Engineer: The target is a RelE/ParE family toxin of a type II toxin-antitoxin system from Pseudomonadota: MRIFKTKWFNREAKSHAIKDDELSEAIKAVLQGKADNLGGGVYKKRLNQNRDRAIVLAKGGEHWFYTFLYAKQDMANISYRELAGFRELAKHYACLTAPQITALIHSKELVEVLHDSKN

The starting binder is a nanobody: EVQLVESGGRLVRTGGSLRLSCAASGFIFSIHSMGWFRQAPGKEREVVAAISPGGSITWHADFVKGRFTISRDNAKNTVYLQMNSLKPEDTAVYYCAASSFYRVGGPRDSDYWGQGTQVTVSS

The two are predicted to dock like this:
């Protein structure tokens, strides 16, 4: 299982003081059903002591992509149009090959979540 | 190397039509949202239209709604802007932009930019 941040998400996570350890633990919680399943491989997960929300895209349960972060105080929910856009994006991410993911990491469009886990 | 190359800008009369094209290379086009921006002399760059990676979701600024249509062809790595009912106030340099964020907004939301193509609408 591999977890990634988009370039934009990585910047926003730093400004919100959200560390990779929390992002890694959040995916374990998503797998246990402790997140909003928005359909089409799109999940909404509460972060940062419930102050923030992340949109996470799943690729076959093997790869997870953090794509969007917002503060609860700034937005109640993502719009219908935004959700449709995330579902479309999830389909495209699901089609990425391993070489394409490697190229995205090399170009810094993706940043892998580093977790020092024995599990 | 990432390249975005706009074409199709020219002088046209009020009420005329143009189609702008933007050819993309050097990145995975199908996972990027695309947008058209414009900048008139002495004004800030502004977003004109945006399109989702798959092309199914579009957004158009109110000042062009009903006149301009963004589209994309992922097989050709190309995004288009069909411009109808052109007005003198549409005169600007038009820029293509790509973002790994699913939508394109202001300049800080775009990762890659083209050099621009001049559109001039005469009265």
């Amino acid at each position: 299982m591999r977890i990634f941040k988009t370039k934009w998400f990585n910047r926003e996570a730093k400004s919100h003081a959200i560390k990779d350890d929390e992002l890694s633990e959040a995916i374990k919680a998503v797998l246990q059903g402790k997140a909003d399943n928005l359909g089409g491989g799109v999940y909404k997960k509460r972060l940062n002591q419930n102050r923030d929300r992340a949109i996470v895209l799943a690729k076959g349960g093997e790869h997870w992509f953090y794509t969007f972060l917002y503060a609860k105080q700034d937005m109640a929910n993502i719009s219908y149009r935004e959700l449709a856009g995330f579902r479309e994006l999830a389909k495209h991410y699901a089609c990425l090959t391993a070489p394409q993911i490697t190229a995205l990491i090399h170009s810094k469009e993706l940043v892998e979540v580093l977790h020092d886990s024995k599990n | 190397e990432v390249q975005l190359v706009e074409s199709g800008g020219r002088l046209v009369r009020t009420g005329g039509s143009l189609r702008l094209s933007c050819a993309a290379s050097g990145f995975i086009f199908s996972i990027h949202s695309m947008g058209w921006f414009r900048q008139a002399p002495g004004k800030e760059r502004e977003v004109v239209a945006a399109i989702s990676p798959g092309g199914s979701i579009t957004w158009h600024a109110d000042f062009v709604k009903g006149r301009f249509t963004i589209s994309r062809d992922n097989a050709k790595n190309t995004v288009y802007l069909q411009m109808n009912s052109l007005k003198p106030e549409d005169t600007a340099v038009y820029y293509c932009a790509a973002s790994s964020f699913y939508r394109v907004g202001g300049p800080r939301d775009s990762d890659y930019w083209g050099q621009g193509t001049q559109v001039t609408v005469s009265s």

Where does it sit?

Analyst: Numbering sequentially along each chain, its CDR1 loop meets target His92, Gln100, Leu104 and Glu109. CDR2 follows the target helix bearing Arg81, Ala84 and Glu88, while CDR3 reaches target residues including Trp8, Phe68, Glu82 and Phe86. All structures and changes in binding here are predictions, not measurements.

Engineer: The start is our first working design. If p.Gly54Ile were built, would it bind better?

Analyst: Probably not; it is predicted to fall short. The backbone of Gly54 in CDR2 hydrogen-bonds to target Glu88 and His92. The mutant cannot be placed reliably, so crowding by the branched side chain is only a guess.

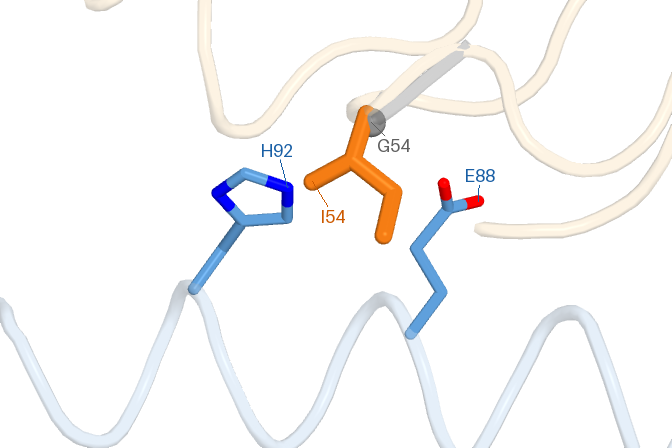
The p.Gly54Ile mutant is laid onto the earlier pose, with the old side chain gray, the new one orange, and target Glu88 and His92 blue. In every panel, a dashed line is a polar contact in that particular model; a bond that most other predictions lack is treated as absent in the text.

Engineer: Does p.Ile57Trp, also in CDR2, favour or disfavour binding?

Analyst: It is predicted to disfavour binding. Ile57 rests against target Ala84, and no dependable pose emerges with tryptophan. The large ring may fit that spot poorly.

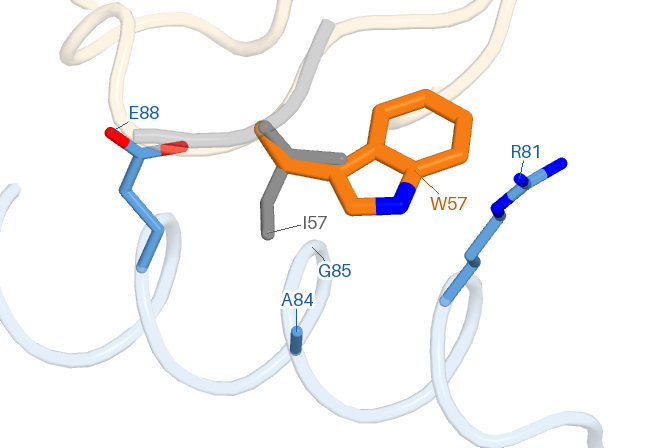
The p.Ile57Trp swap is shown with target Arg81, Ala84, Gly85 and Glu88.

Engineer: Rank p.Ile28Trp, in CDR1, against the working design.

Analyst: They look equivalent in the predictions. Tryptophan keeps isoleucine's contacts with target Gln100 and Leu104 and adds Leu96. This patch seems to accept bulk without rewarding it.

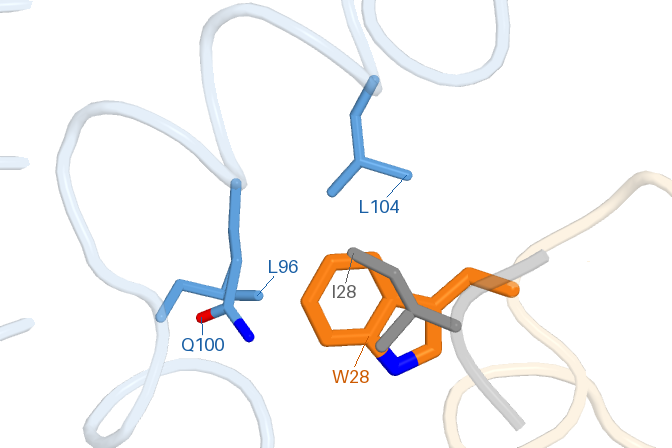
The p.Ile28Trp swap is shown with target Leu96, Gln100 and Leu104.

Engineer: Would p.Phe101Asn, in CDR3, beat the working design?

Analyst: Most likely, yes; it is predicted to bind better and becomes the working design. Both side chains lie against target Trp8 and Phe68, so the contacts alone do not explain the gain. Perhaps a smaller residue fits more easily beside those rings.

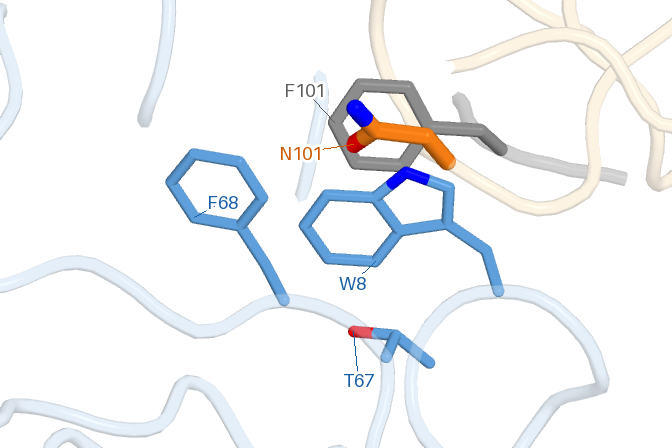
The p.Phe101Asn swap is shown with target Trp8, Thr67 and Phe68.

Engineer: Does p.Tyr102Met, next door, help or hinder binding?

Analyst: It is expected to hinder it. Tyr102 touches target Phe68, Glu82 and Phe86 and hydrogen-bonds to Glu82. Methionine instead meets target Gly85, Phe86 and Leu89, which apparently cannot make up for losing the ring and its hydroxyl.

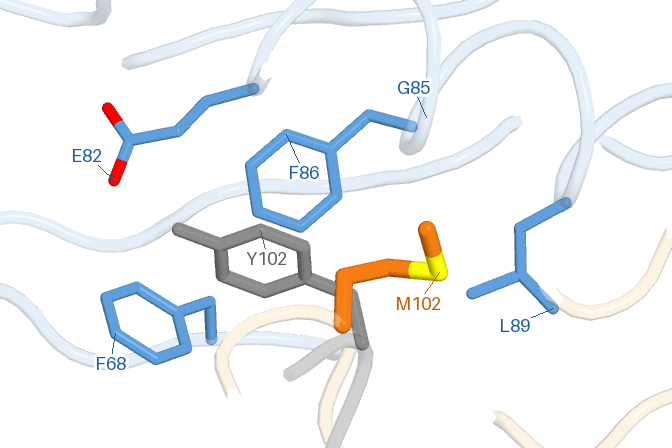
The p.Tyr102Met swap is shown with target Phe68, Glu82, Gly85, Phe86 and Leu89.

Engineer: Which binds more strongly, p.Thr58Ala or the working design?

Analyst: The working design, as modelled. Thr58 in CDR2 makes a backbone hydrogen bond to target Arg81, while alanine holds no lasting contact. Alanine has the same backbone groups, so threonine may help by favouring an extended shape that positions them.

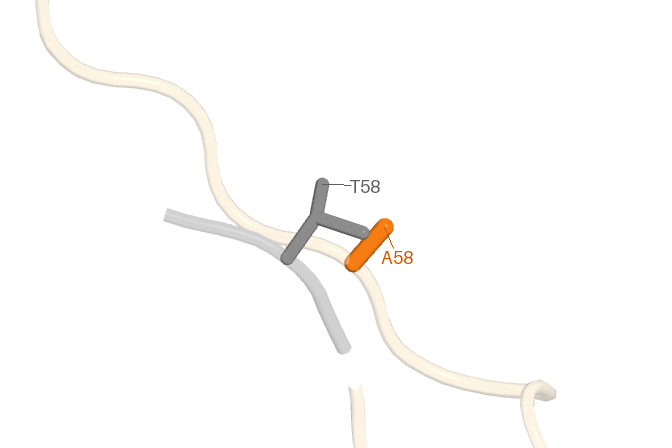
The p.Thr58Ala swap is shown with no target residue near enough to draw.

Engineer: If p.Pro53Val were built, would it come out ahead?

Analyst: Most likely, yes, by a large predicted margin, and it joins Asn101 in the working design. Pro53 in CDR2 touches only target Leu89. Valine nestles against target Glu88, Leu89 and His92 and makes a backbone hydrogen bond to Glu88, while binder Ile28 gains target Leu96. Proline lacks a backbone NH, so supplying one for the glutamate plausibly explains much of the gain.

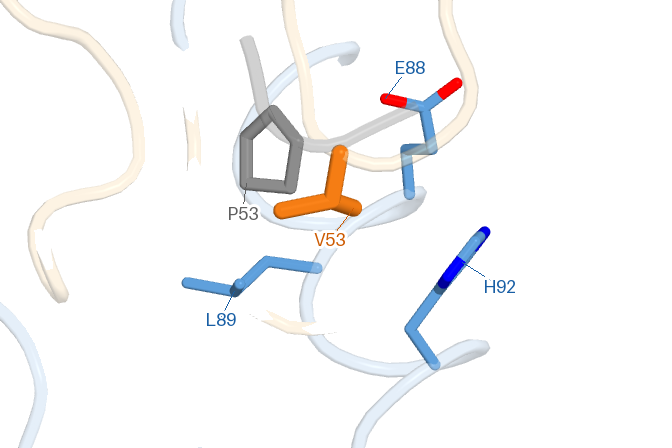
The p.Pro53Val swap is shown with target Glu88, Leu89 and His92.

Engineer: Comment on p.Gly55Pro in CDR2 together with p.Tyr112His in CDR3.

Analyst: The pair strongly disfavours predicted binding. Proline loses glycine's glancing contact with target Glu88, and the backbone bonds from binder Val53 and Ser56 to that glutamate vanish. Histidine keeps tyrosine's hydrogen bond to target Glu109 but not its packing. Proline may distort the CDR2 turn, though neither swap is isolated.

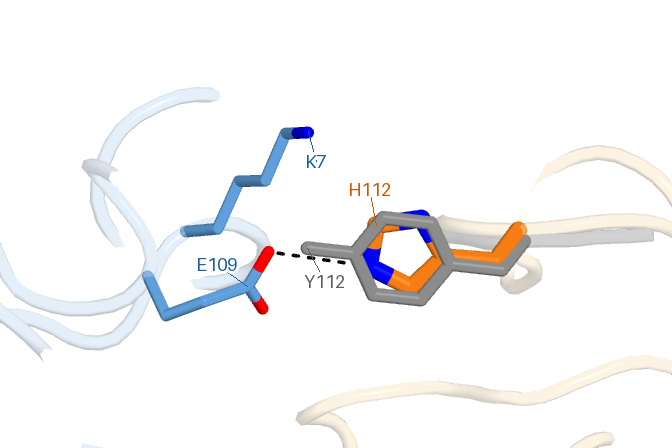
The p.Tyr112His swap is shown with target Lys7 and Glu109.

Engineer: Rank p.Ile57Trp plus p.Asn101Tyr against the working design.

Analyst: The working design is predicted to bind far more strongly. Residue 57 trades target Ala84 for Arg81, and residue 101 still meets target Trp8 and Phe68. Binder Tyr102 loses Phe68, while binder Arg103 gains a salt bridge to target Glu82. Both positions have already fared worse with an aromatic ring, so either swap could contribute.

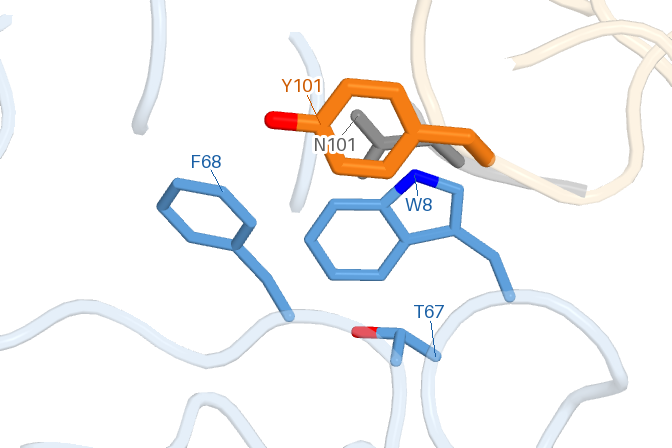
The p.Asn101Tyr swap is shown with target Trp8, Thr67 and Phe68.

Engineer: Would a p.Ser52Gln mutant outdo the working design?

Analyst: Probably not; its computed binding falls far short. Ser52 in CDR2 hydrogen-bonds to target Glu88, whereas glutamine only grazes target Gly85. Binder Val53 also loses its hold on Glu88, and binder Ser30 its bond to target His92. The longer side chain probably pushes the loop out of position.

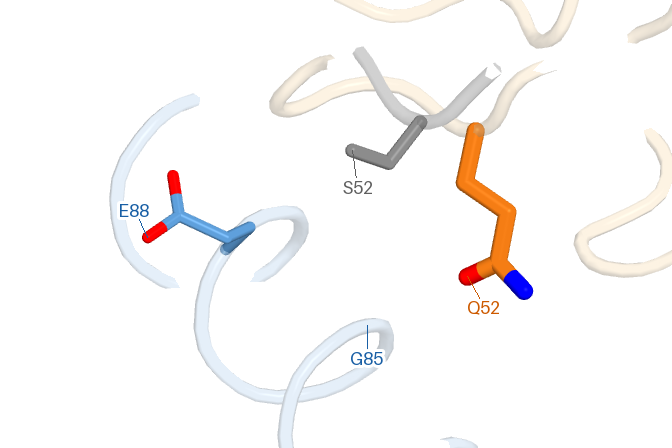
The p.Ser52Gln swap is shown with target Gly85 and Glu88.

Engineer: Is p.Trp59Phe, in CDR2, favourable or unfavourable?

Analyst: Unfavourable, the predictions say. Trp59 just brushes target Arg81, and phenylalanine makes no consistent contact. So faint an interaction hardly explains the result.

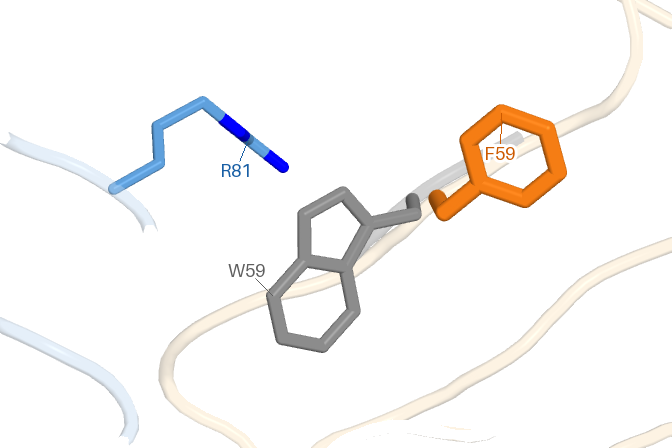
The p.Trp59Phe swap is shown with target Arg81.

Engineer: Which is stronger, p.Gly54Asp or the working design?

Analyst: The working design is expected to be. Aspartate keeps the backbone bond to target Glu88 and adds a salt bridge to target Lys91 and a hydrogen bond to His92. But it brings a negative charge beside Glu88, and binder Ser56 loses its backbone bond there. Those costs seem to outweigh the additions.

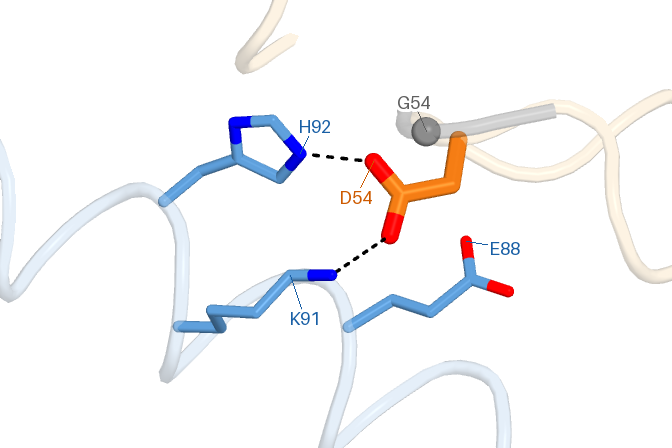
The p.Gly54Asp swap is shown with target Glu88, Lys91 and His92.

Engineer: Assuming p.Arg108Gln were built, would it bind better?

Analyst: Probably not; they are predicted to be even. Either residue at this CDR3 position bonds to target Arg11 through its backbone, which may be why the side chain matters little. Arginine stays.

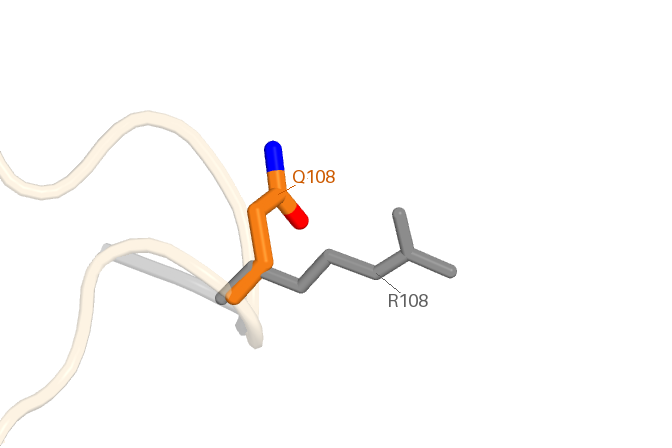
The p.Arg108Gln swap is shown with no target residue near enough to draw.

Engineer: What do p.Ser110Ala and p.Asp111Glu, both in CDR3, do together?

Analyst: They are predicted to favour binding, and both enter the working design. Residue 110 has no stable target contact either way. Asp111 touches target Lys7 and forms a salt bridge with Arg11. Glutamate keeps Lys7 and gives up the bridge, but leans on target Trp8 and hydrogen-bonds to its backbone. Binder Arg108 also ends up near the like-charged target Arg11. Glutamate's extra reach may help, but the credit belongs to the pair.

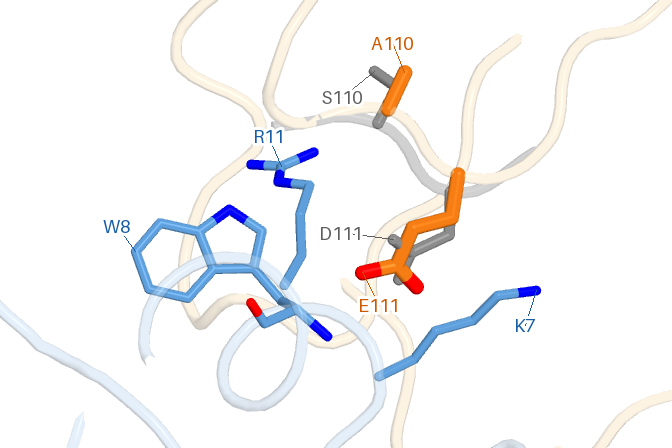
The p.Asp111Glu and p.Ser110Ala swaps are shown with target Lys7, Trp8 and Arg11.

Engineer: How does p.Ser52His with p.Gly54His rank?

Analyst: Far below the working design in predicted binding. His52 bonds to the backbone of target Gly85 and His54 rests on target Glu88, but both positions lose their hydrogen bonds to Glu88, as does binder Val53. Two rings probably overfill this turn, though their shares cannot be separated.

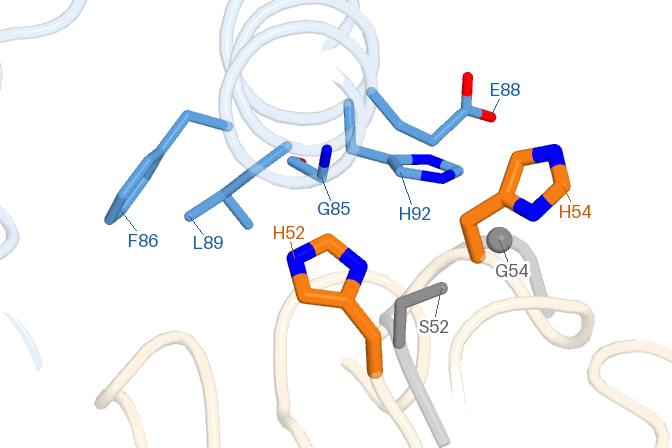
The p.Ser52His and p.Gly54His swaps are shown with target Gly85, Phe86, Glu88, Leu89 and His92.

Engineer: Would p.Asn101Leu beat the working design?

Analyst: Probably not; modelled binding is about level, so asparagine stays. Leucine keeps target Trp8 and Phe68, although binder Tyr102 loses Phe68. That suggests modest size matters more than polarity at 101.

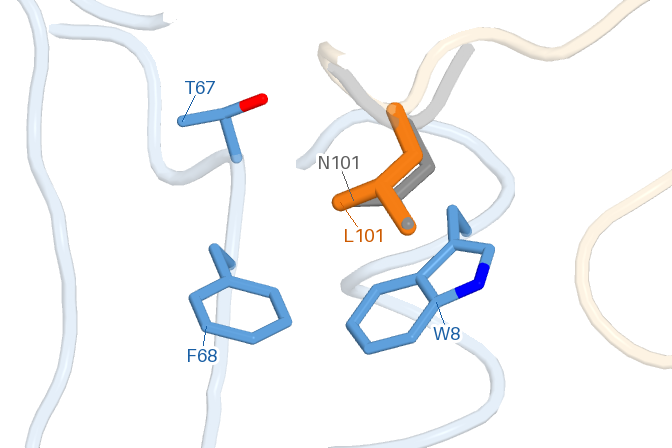
The p.Asn101Leu swap is shown with target Trp8, Thr67 and Phe68.

Engineer: Does p.Val53Ile with p.Gly54Arg favour or disfavour binding?

Analyst: It is computed to disfavour it. Isoleucine retains valine's contacts, and arginine keeps the backbone bond to target Glu88 while adding packing there. Despite some new contacts elsewhere, binder Ile28 loses target Leu96 and Gln100, and binder Ser30 its bond to target His92. Bulk from either swap may displace CDR1.

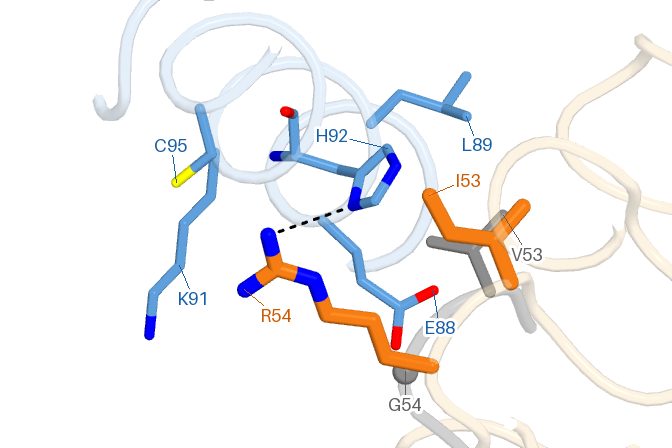
The p.Val53Ile and p.Gly54Arg swaps are shown with target Glu88, Leu89, Lys91, His92 and Cys95.

Engineer: Rank p.Ser99Met, in CDR3, against the working design.

Analyst: The working design is predicted to be far stronger. Ser99 lightly touches target Trp8, and methionine finds no steady partner. Binder Ser100 loses its bond to Trp8's backbone, binder Glu111 its packing against Trp8, and binder Tyr102 its contact with target Phe68, which binder Arg103 now touches. The long side chain seems to reshape CDR3.

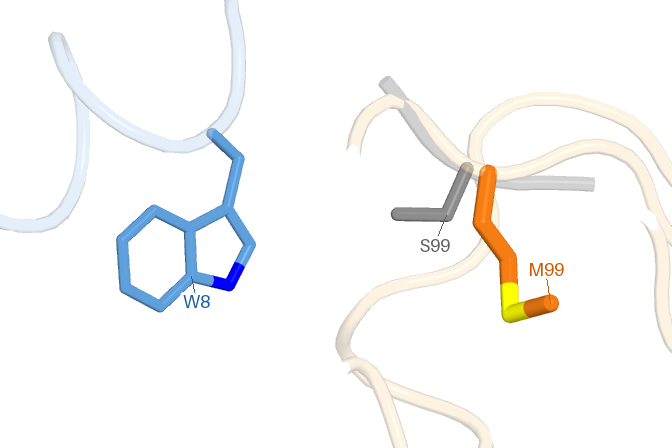
The p.Ser99Met swap is shown with target Trp8.

Engineer: Which design is best overall?

Analyst: The one carrying p.Pro53Val, p.Phe101Asn, p.Ser110Ala and p.Asp111Glu. It has a confidently modelled interface and is predicted to bind far better than the start: EVQLVESGGRLVRTGGSLRLSCAASGFIFSIHSMGWFRQAPGKEREVVAAISVGGSITWHADFVKGRFTISRDNAKNTVYLQMNSLKPEDTAVYYCAASSNYRVGGPRDAEYWGQGTQVTVSS

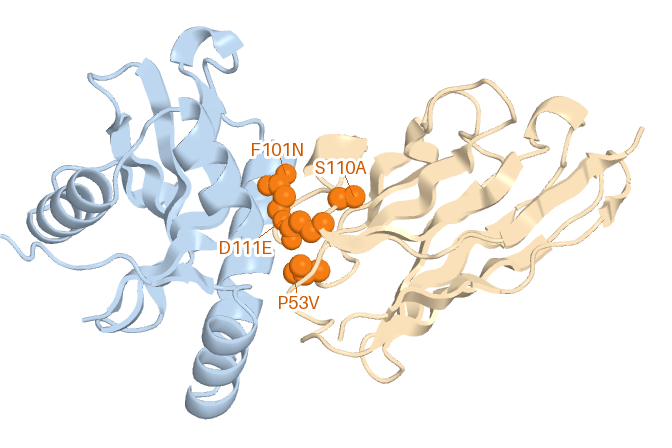
The final complex is shown with the target pale blue, the binder pale orange, and side chains that differ from the start as orange spheres.

Engineer: What does this target want from a binder?

Analyst: The predictions favour a compact CDR2 that surrounds target Glu88 with hydrogen bonds. That means short, polar Ser52 and Ser56, glycine at 54, and a hydrophobic residue with a free backbone NH at 53, such as valine. Ile57, Thr58 and Trp59 each outrank the alternative tried.

In CDR3 they favour a modest side chain at 101, asparagine or leucine, against target Trp8 and Phe68, with tyrosine at 102 and Ala110 paired with Glu111. Binder His32 and Tyr112 hydrogen-bond to target Glu109, while binder Ile28 and Ile31 cover the hydrophobic patch at target Leu96 and Leu104.

They disfavour larger residues at binder positions 52, 54, 57 and 99, proline at 53 and possibly 55, and probably aromatic rings at 101. Extra contacts are not expected to pay when they disturb the hydrogen bonds around target Glu88 or Trp8.